The target is a putative DNA-binding protein from the Bacteroidota/Chlorobiota group, or possibly one domain of it.

Target sequence: MKTSDKNYLEKVGENIAKLRREKEMSQMDVCAIIDMDKPNLSAIENGRQNATILTLKKIANALEVDVSNFFLFSE

Starting nanobody, numbered sequentially along the chain: QLQLVESGGGLVQAGGSMRLSCAASGSISGLIMGWHRQAPGKQRELVAAISSRRPNYDDSVKGRFTISRDNTKNTVYLQMNSLKVEDTAVYYCARLGSGSRRKWYWGQGTQVTVSS

Modelled complex:
């Protein structure tokens, strides 16, 4: 995996974690809703896993946000 | 409207075990069920959840607590082993709302007190 791809996954994961915290939801809360193992969500949020588009859509639905928000980088 | 009634709480010594039960007034088949707890002065937190496929646990209880369900009896259980004083809380049975509503609906709760 290229360094630029790792950096991209980290930025996406950081946005997921930020949005989740703004919703006052734990990783456990999201995993219960989407029936996901907690280590898997942790890996996604830390940029260690390249989640599928459908997985990201499940996470976005659990957070009640549009999946496009995961890709909005304010830098 | 599905009603949830918890039972089985009480006083237990640290290191002990306790089993909580949650009786639902109707079918729980297909629902995501869970147990939340609220310690004095703290926010309510989800500690265990169970779908039709798998249980999930908060790190603070993993390996000590086991959630299970019996859909024929519309009942959810929480087996709590190796209890610690920090497990002292009101425990709430909960169901997750369906469709676009992603909110937990809780019962009245049952007190669990772990003494040293």
């Amino acid at each position: 995996m290229k360094t630029s791809d790792k950096n991209y996954l980290e930025k996406v994961g950081e946005n997921i974690a930020k949005l989740r915290r703004e919703k006052e939801m734990s990783q456990m809360d999201v995993c219960a809703i989407i029936d996901m193992d907690k280590p898997n969500l942790s890996a996604i949020e830390n940029g260690r896993q390249n989640a599928t588009i459908l997985t990201l859509k499940k996470i976005a639905n659990a957070l009640e946000v549009d999946v496009s928000n995961f890709f909005l980088f304010s830098e | 409207q599905l009603q949830l009634v918890e039972s089985g709480g009480g006083l237990v010594q640290a290191g002990g075990s306790m089993r909580l039960s949650c009786a639902a007034s109707g079918s729980i088949s297909g629902l995501i069920m869970g147990w939340h707890r609220q310690a004095p002065g703290k926010q309510r937190e989800l500690v265990a959840a169970i779908s039709s496929r798998r249980p999930n646990y908060d790190d603070s209880v993993k390996g000590r607590f086991t959630i299970s369900r019996d859909n024929t009896k519309n009942t959810v259980y929480l087996q709590m082993n190796s209890l610690k004083v920090e497990d002292t809380a009101v425990y709430y049975c909960a169901r997750l709302g369906s469709g676009s509503r992603r909110k937990w609906y809780w019962g009245q709760g049952t007190q669990v007190t772990v003494s040293s």

Every structure and outcome described here is a computed prediction, not a laboratory measurement.

## Candidate 1: position 98

With Ser98 changed to Leu in CDR3, the binder is predicted to bind about as well as before. Neither side chain holds a steady contact with the target, so the added hydrophobic surface seems to find no partner. Binder Arg54 stops packing against target Asp35, at no evident cost. The starting design remains the parent sequence.

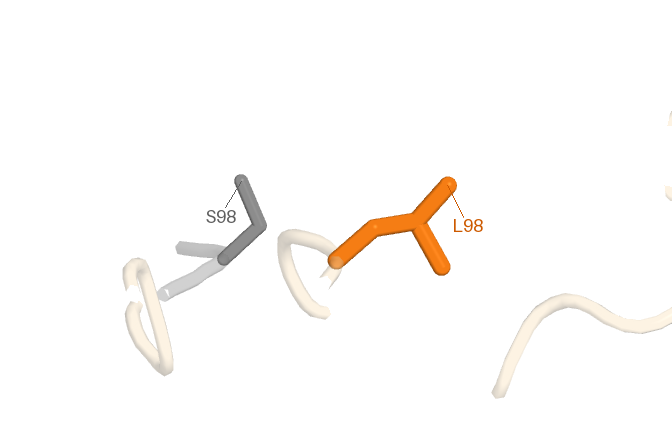
Ser98 to Leu, with the old side chain gray and the new one orange; target residues, blue in close-ups, are too distant to appear here. Dashes in these pictures mark polar contacts in a single prediction; some don't hold up in repeat predictions, and the text doesn't count them.

## Candidate 2: four CDR2 positions

Arg53 to Asn, Arg54 to Asn, Asn56 to Asp and Tyr57 to Asn together are predicted to disfavor complex formation, and are dropped. No reliable bound structure emerges. In the parent sequence, both arginines form salt bridges with target Asp35, and Arg54 also pairs with target Asp37. Removing two positive charges and adding a negative one probably suits this acidic loop poorly.

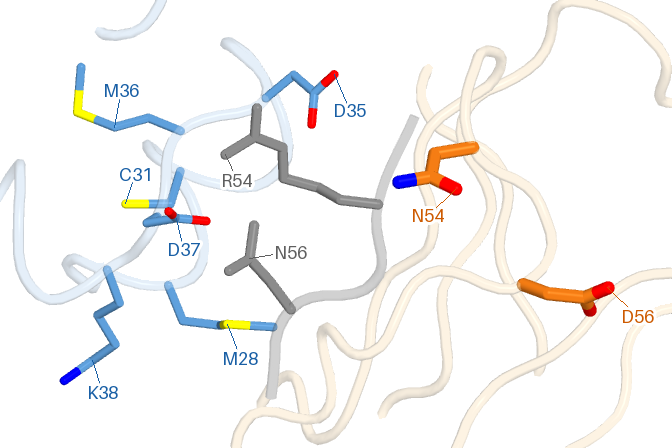
Asn56 to Asp and Arg54 to Asn, overlaid on the parent pose, with target Met28, Cys31 and Asp35 through Lys38.

## Candidate 3: all three loops

For binding to the target, combining Leu31 to Asp, Arg53 to Asp, Asn56 to Leu and Lys103 to Gly is computed to be harmful. The candidate cannot be placed with confidence and is set aside. Binder positions 31 and 103 have no steady contacts to lose, so suspicion falls on the charge reversal beside target Asp35 and on removing the amide that hydrogen-bonds to the backbone of target Met36.

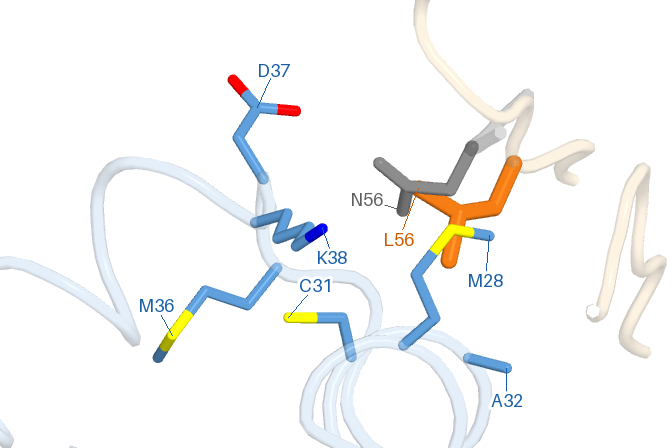
Asn56 to Leu, with target Met28, Cys31, Ala32 and Met36 through Lys38.

## Candidate 4: position 32

Relative to the parent sequence, Ile32 to Thr in CDR1 is predicted to be highly beneficial for binding. Isoleucine packs against Ala32 in a target helix, whereas threonine only grazes it, so the contacts do not explain the gain. A smaller, polar side chain may simply be easier to accommodate here. The edit is carried forward.

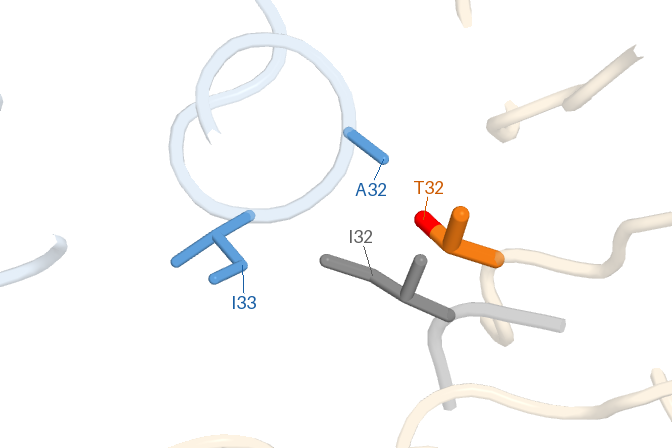
Ile32 to Thr, with target Ala32 and Ile33.

## Candidate 5: positions 32 and 101

After Thr32 to Phe and Arg101 to Ser, the binder is expected to bind much more loosely, and neither edit is kept. Its placement is uncertain. In the parent sequence, Arg101 of CDR3 lies against target Glu64 and forms a salt bridge that serine cannot supply. The phenyl ring may also crowd the helix around target Ala32.

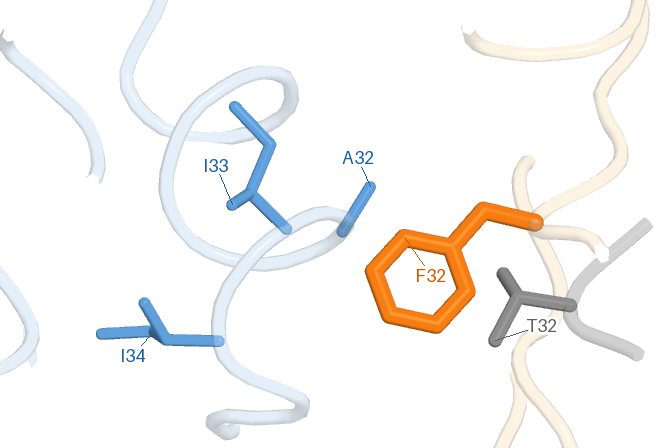
Thr32 to Phe, with target Ala32, Ile33 and Ile34.

## Candidate 6: positions 52 and 102

The candidate bearing Ser52 to Glu and Arg102 to Pro beats the parent sequence on predicted affinity and replaces it. Binder position 52 has no steady contact in either form. In CDR3, a hydrogen bond from Arg102 to the backbone of target Ile33 gives way to proline packing against that residue. A rigid, nonpolar ring plausibly suits this spot, although neither edit is tested alone.

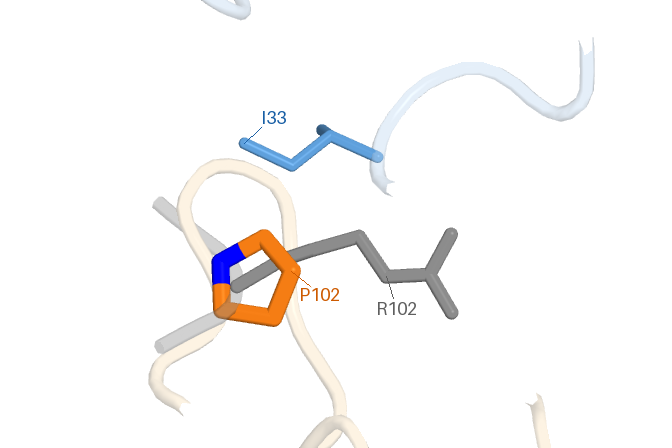
Arg102 to Pro, with target Ile33.

## Candidate 7: positions 51, 57, 58 and 104

With Ser51 to Gly, Tyr57 to Phe, Asp58 to Leu and Trp104 to Phe in place, modelled binding is far weaker, and the parent sequence stands. No dependable pose is found. The edits remove the hydroxyl that hydrogen-bonds to target Asp35, shrink the ring resting on target Ala32, and alter two residues that brush target Met28 and Lys38. Any of these could contribute.

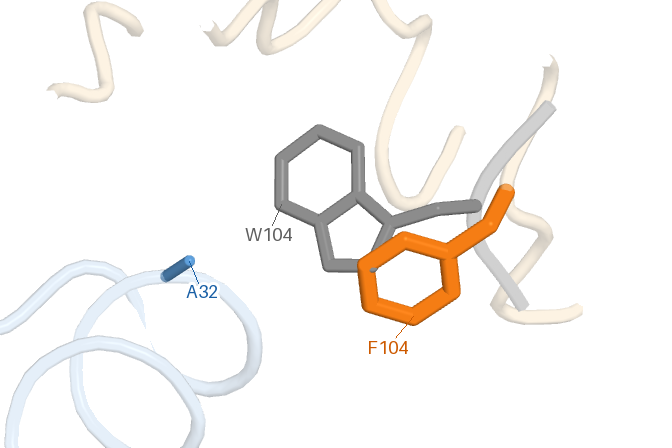
Trp104 to Phe, overlaid on the parent pose, with target Ala32.

## Candidate 8: an aromatic ring at 54

Arg54 to Phe is predicted to strongly disfavor complex formation, and is rejected. The ring still packs against target Asp35, Met36 and Asp37, but both salt bridges and the hydrogen bond to the Asp35 backbone disappear. Binder Asn56 also loses its packing on target Met28. New contacts from binder Thr32 and Ser51 do not compensate, suggesting that this loop needs charge pairing as well as coverage.

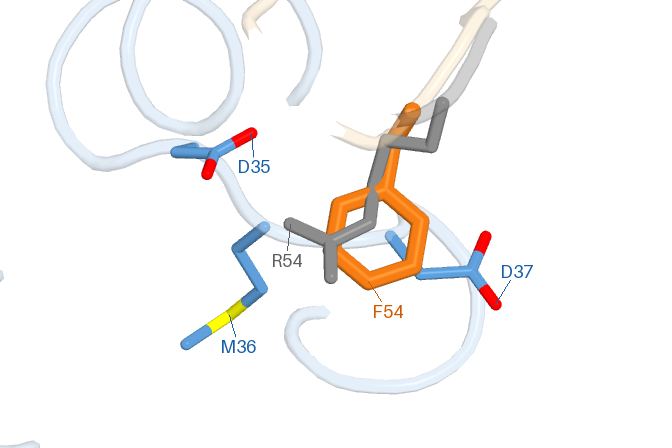
Arg54 to Phe, with target Asp35, Met36 and Asp37.

## Candidate 9: proline at 54

For target binding, Arg54 to Pro is computed to be harmful, so arginine stays. Proline retains only a glancing contact with target Asp37. The neighboring binder Arg53 now packs against target Asp35 and forms a salt bridge with Asp37, which may partly replace the lost charge pairing and explain why the penalty is smaller than with phenylalanine.

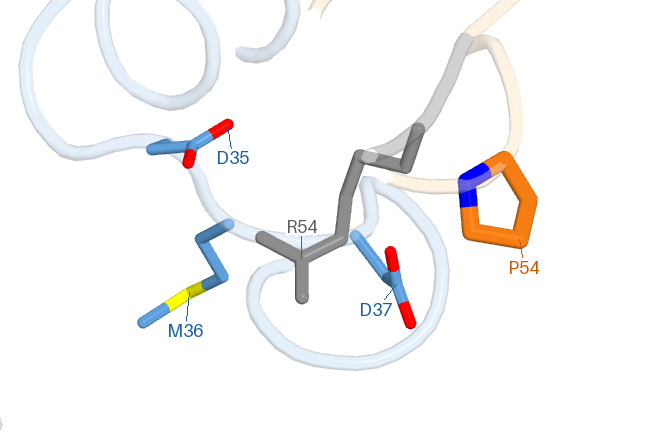
Arg54 to Pro, with target Asp35, Met36 and Asp37.

## Candidate 10: position 53 and CDR3

Arg53 to Asp, Ser98 to Pro, Pro102 to Arg and Lys103 to Gly are together predicted to be very detrimental to binding, and are discarded. The contacts change too little to explain this fully: Arg102 still packs against target Ile33, though binder Arg101 no longer packs against target Glu64. An added carboxylate near the acidic loop, or a reshaped CDR3, may be responsible.

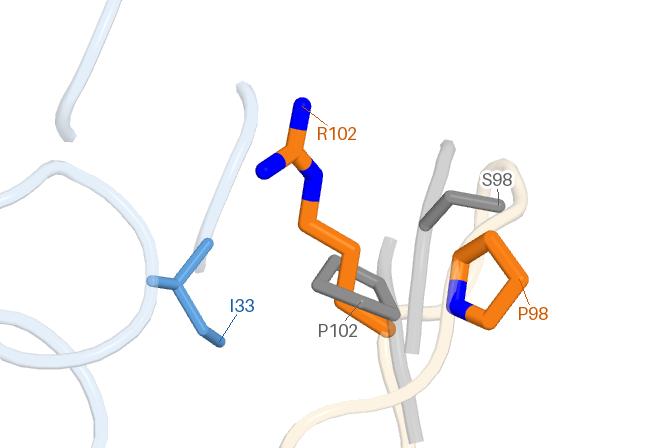
Pro102 to Arg and Ser98 to Pro, with target Ile33.

## Candidate 11: position 55 and CDR3

After Pro55 to Ala, Gly97 to Asp, Ser98 to Leu and Ser100 to Ile, the binder is expected to bind more tightly, and all four edits enter the parent sequence. Of the new residues, only Leu98 steadily touches the target, at Ile33, while binder Leu96 gains packing against target Ala32 and Ile33. Leu98 alone is neutral in the first candidate, so its new surroundings may be what brings it onto this hydrophobic patch.

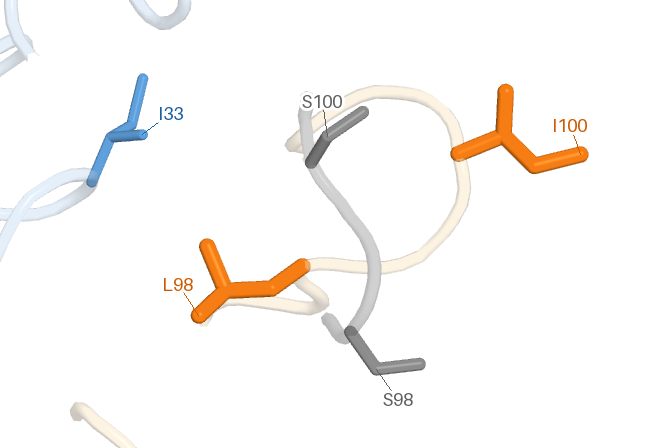
Ser98 to Leu and Ser100 to Ile, with target Ile33.

## Candidate 12: tryptophan at 56

Against the parent sequence, Asn56 to Trp loses on predicted affinity and is not adopted. Asparagine hydrogen-bonds to the backbones of target Met36 and Lys38. Tryptophan keeps only the first bond and spreads onto target Cys31, Ala32 and Asp35. Binder Leu96 and Trp104 lose their packing on target Ala32, as does Leu98 on target Ile33, suggesting that the bulky ring displaces CDR3.

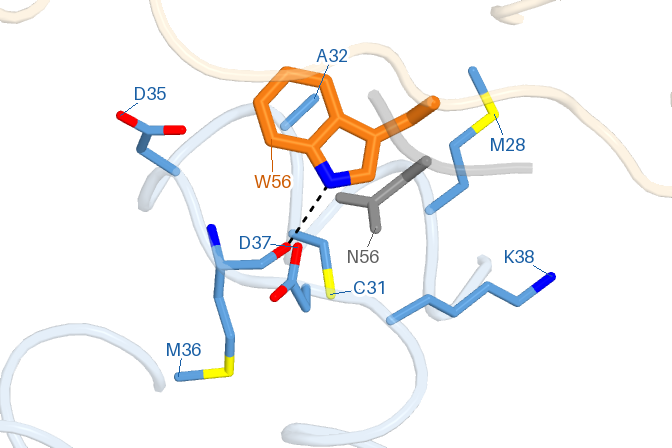
Asn56 to Trp, with target Met28, Cys31, Ala32 and Asp35 through Lys38.

## Candidate 13: glutamate at 54

With Arg54 changed to Glu, the binder is predicted to bind far worse, and the edit is dropped. Glutamate packs against target Asp37 and hydrogen-bonds to its backbone, but places a negative charge close to both target Asp35 and Asp37. Trading two salt bridges for repulsion is the likely cause.

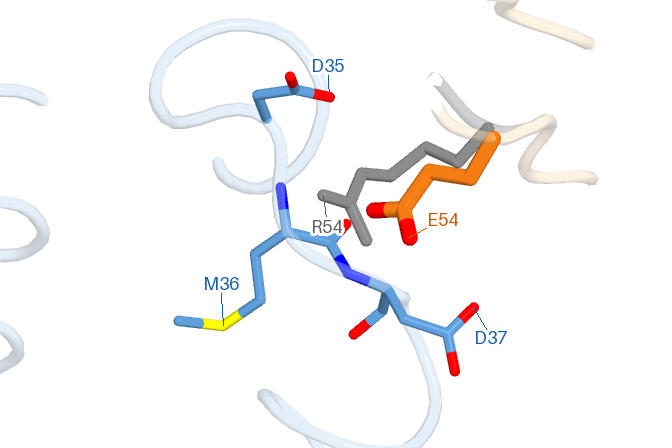
Arg54 to Glu, with target Asp35, Met36 and Asp37.

## Candidate 14: positions 51, 54, 56 and 58

Ser51 to Asn, Arg54 to Asn, Asn56 to Met and Asp58 to Trp are together expected to greatly disfavor complex formation, and none is retained. With no trustworthy pose, the explanation rests on the parent sequence. Neutral Asn54 cannot form salt bridges to the target aspartates, and Met56 lacks the amide that engages the target backbone.

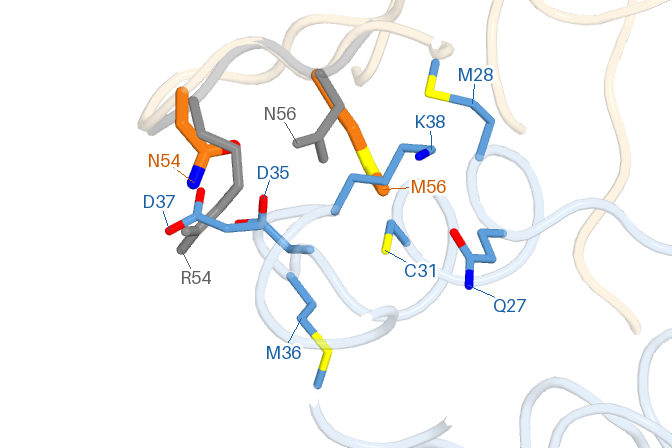
Asn56 to Met and Arg54 to Asn, overlaid on the parent pose, with target Gln27, Met28, Cys31 and Asp35 through Lys38.

## Candidate 15: positions 32, 54, 96 and 102

For binding, the combination of Thr32 to Ile, Arg54 to Gly, Leu96 to Ile and Pro102 to Arg is computed to be very harmful, and is rejected. Gly54 lets go of the acidic loop, Ile96 keeps target Ile33 but loses Ala32, and Ile32, now against target Asp35, undoes an earlier gain.

Binder Arg102 hydrogen-bonds to the backbones of target Asn61 and Ala62 and takes over the salt bridge to target Glu64 from binder Arg101. Binder Arg53 also gains contacts with target Asp35. These additions apparently cannot offset the losses.

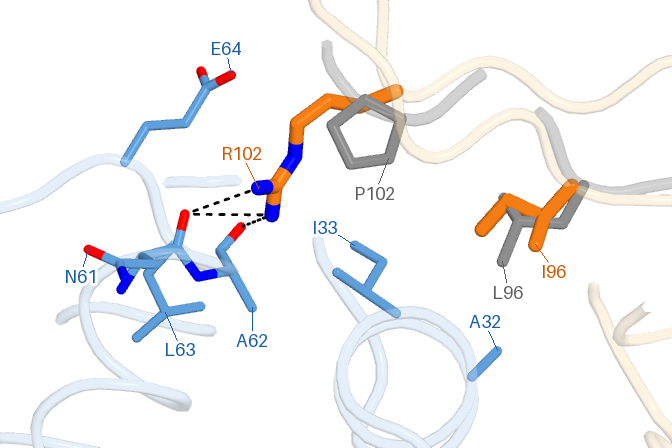
Pro102 to Arg and Leu96 to Ile, with target Ala32, Ile33 and Asn61 through Glu64.

## Candidate 16: positions 32, 53, 56 and 102

Relative to the parent sequence, Thr32 to Val, Arg53 to Tyr, Asn56 to Val and Pro102 to Phe are predicted to be severely detrimental to binding, and are left behind. The bound arrangement is unresolved. Losing the Arg53 salt bridge to target Asp35 and the Asn56 hydrogen bonds is a plausible cause, but no single edit can be blamed.

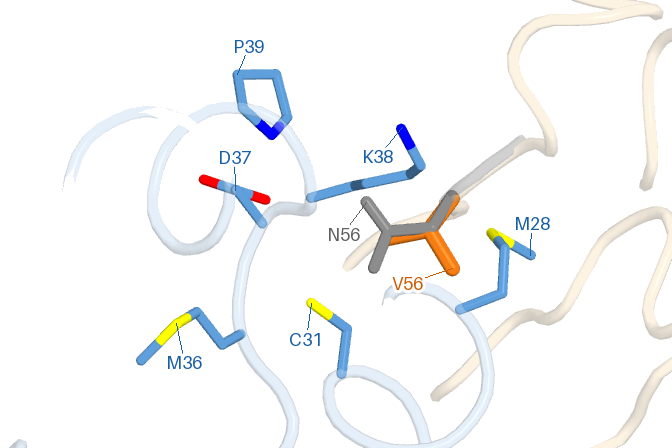
Asn56 to Val, overlaid on the parent pose, with target Met28, Cys31 and Met36 through Pro39.

## Candidate 17: leucine at 56

After Asn56 to Leu, the binder is expected to bind more loosely, so asparagine stays. Leucine packs against target Met28, Cys31 and Ala32 but makes neither backbone hydrogen bond. Binder Leu96 also slips off target Ala32, and Leu98 off target Ile33. Because leucine is close to asparagine in size, the amide itself appears to matter.

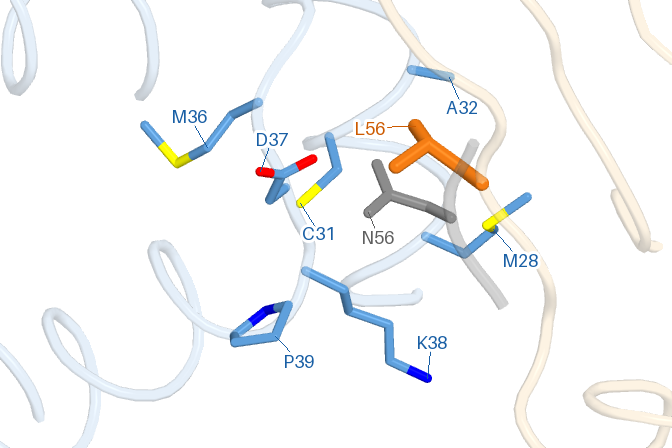
Asn56 to Leu, with target Met28, Cys31, Ala32 and Met36 through Pro39.

## Candidate 18: positions 51 and 103

The candidate with Ser51 to Thr and Lys103 to Gln trails the parent sequence on predicted affinity and is not kept. Thr51 preserves the hydrogen bond to target Asp35 and adds packing, while binder position 103 has no steady contact before or after. The contacts do not account for the loss.

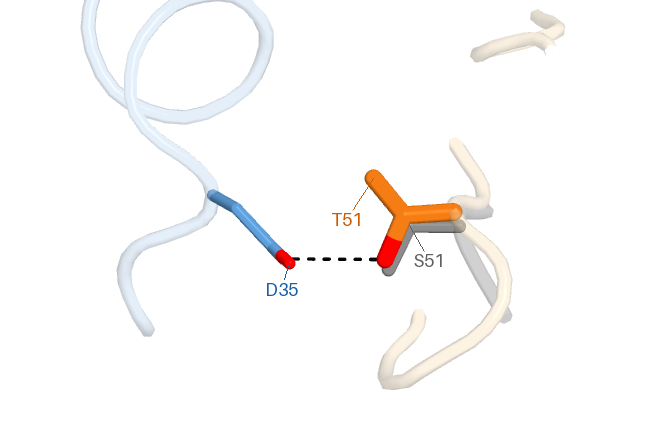
Ser51 to Thr, with target Asp35.

## What the target asks of a binder

Candidate 11 is the best design overall, with a confidently modelled interface and far better predicted binding than the start. It carries Ile32 to Thr, Ser52 to Glu, Pro55 to Ala, Gly97 to Asp, Ser98 to Leu, Ser100 to Ile and Arg102 to Pro.

Final sequence: QLQLVESGGGLVQAGGSMRLSCAASGSISGLTMGWHRQAPGKQRELVAAISERRANYDDSVKGRFTISRDNTKNTVYLQMNSLKVEDTAVYYCARLDLGIRPKWYWGQGTQVTVSS

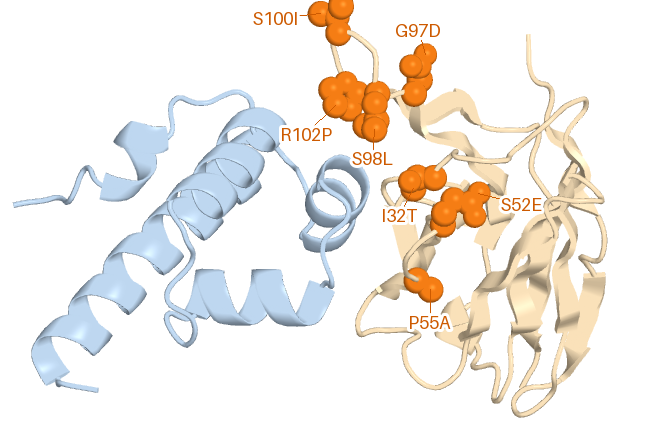
The final complex, with the target pale blue, the binder pale orange and side chains that differ from the start as orange spheres.

The predictions favor positive charges and hydrogen-bonding groups in CDR2, facing the target's acidic loop. Binder Arg54 pairs with target Asp35 and Asp37, supported at Asp35 by binder Arg53 and Ser51. The compact amide of binder Asn56 engages the backbones of target Met36 and Lys38.

On the adjoining helix, they favor nonpolar packing: binder Leu96, Leu98, Pro102 and Trp104 cover target Ala32 and Ile33, and framework Leu46 meets target Met28. Binder position 32 is an exception, where small, polar threonine does far better than isoleucine. Salt bridges from binder Asp59 to target Lys38 and from binder Arg101 to target Glu64 complete the interface.

The predictions argue most clearly against removing or reversing the charge at binder position 54 and against hydrophobic or bulky residues at 56. An acid at 53 also looks unfavorable, though it appears only alongside other edits. In these models, extra packing does not make up for lost salt bridges and hydrogen bonds at the acidic loop.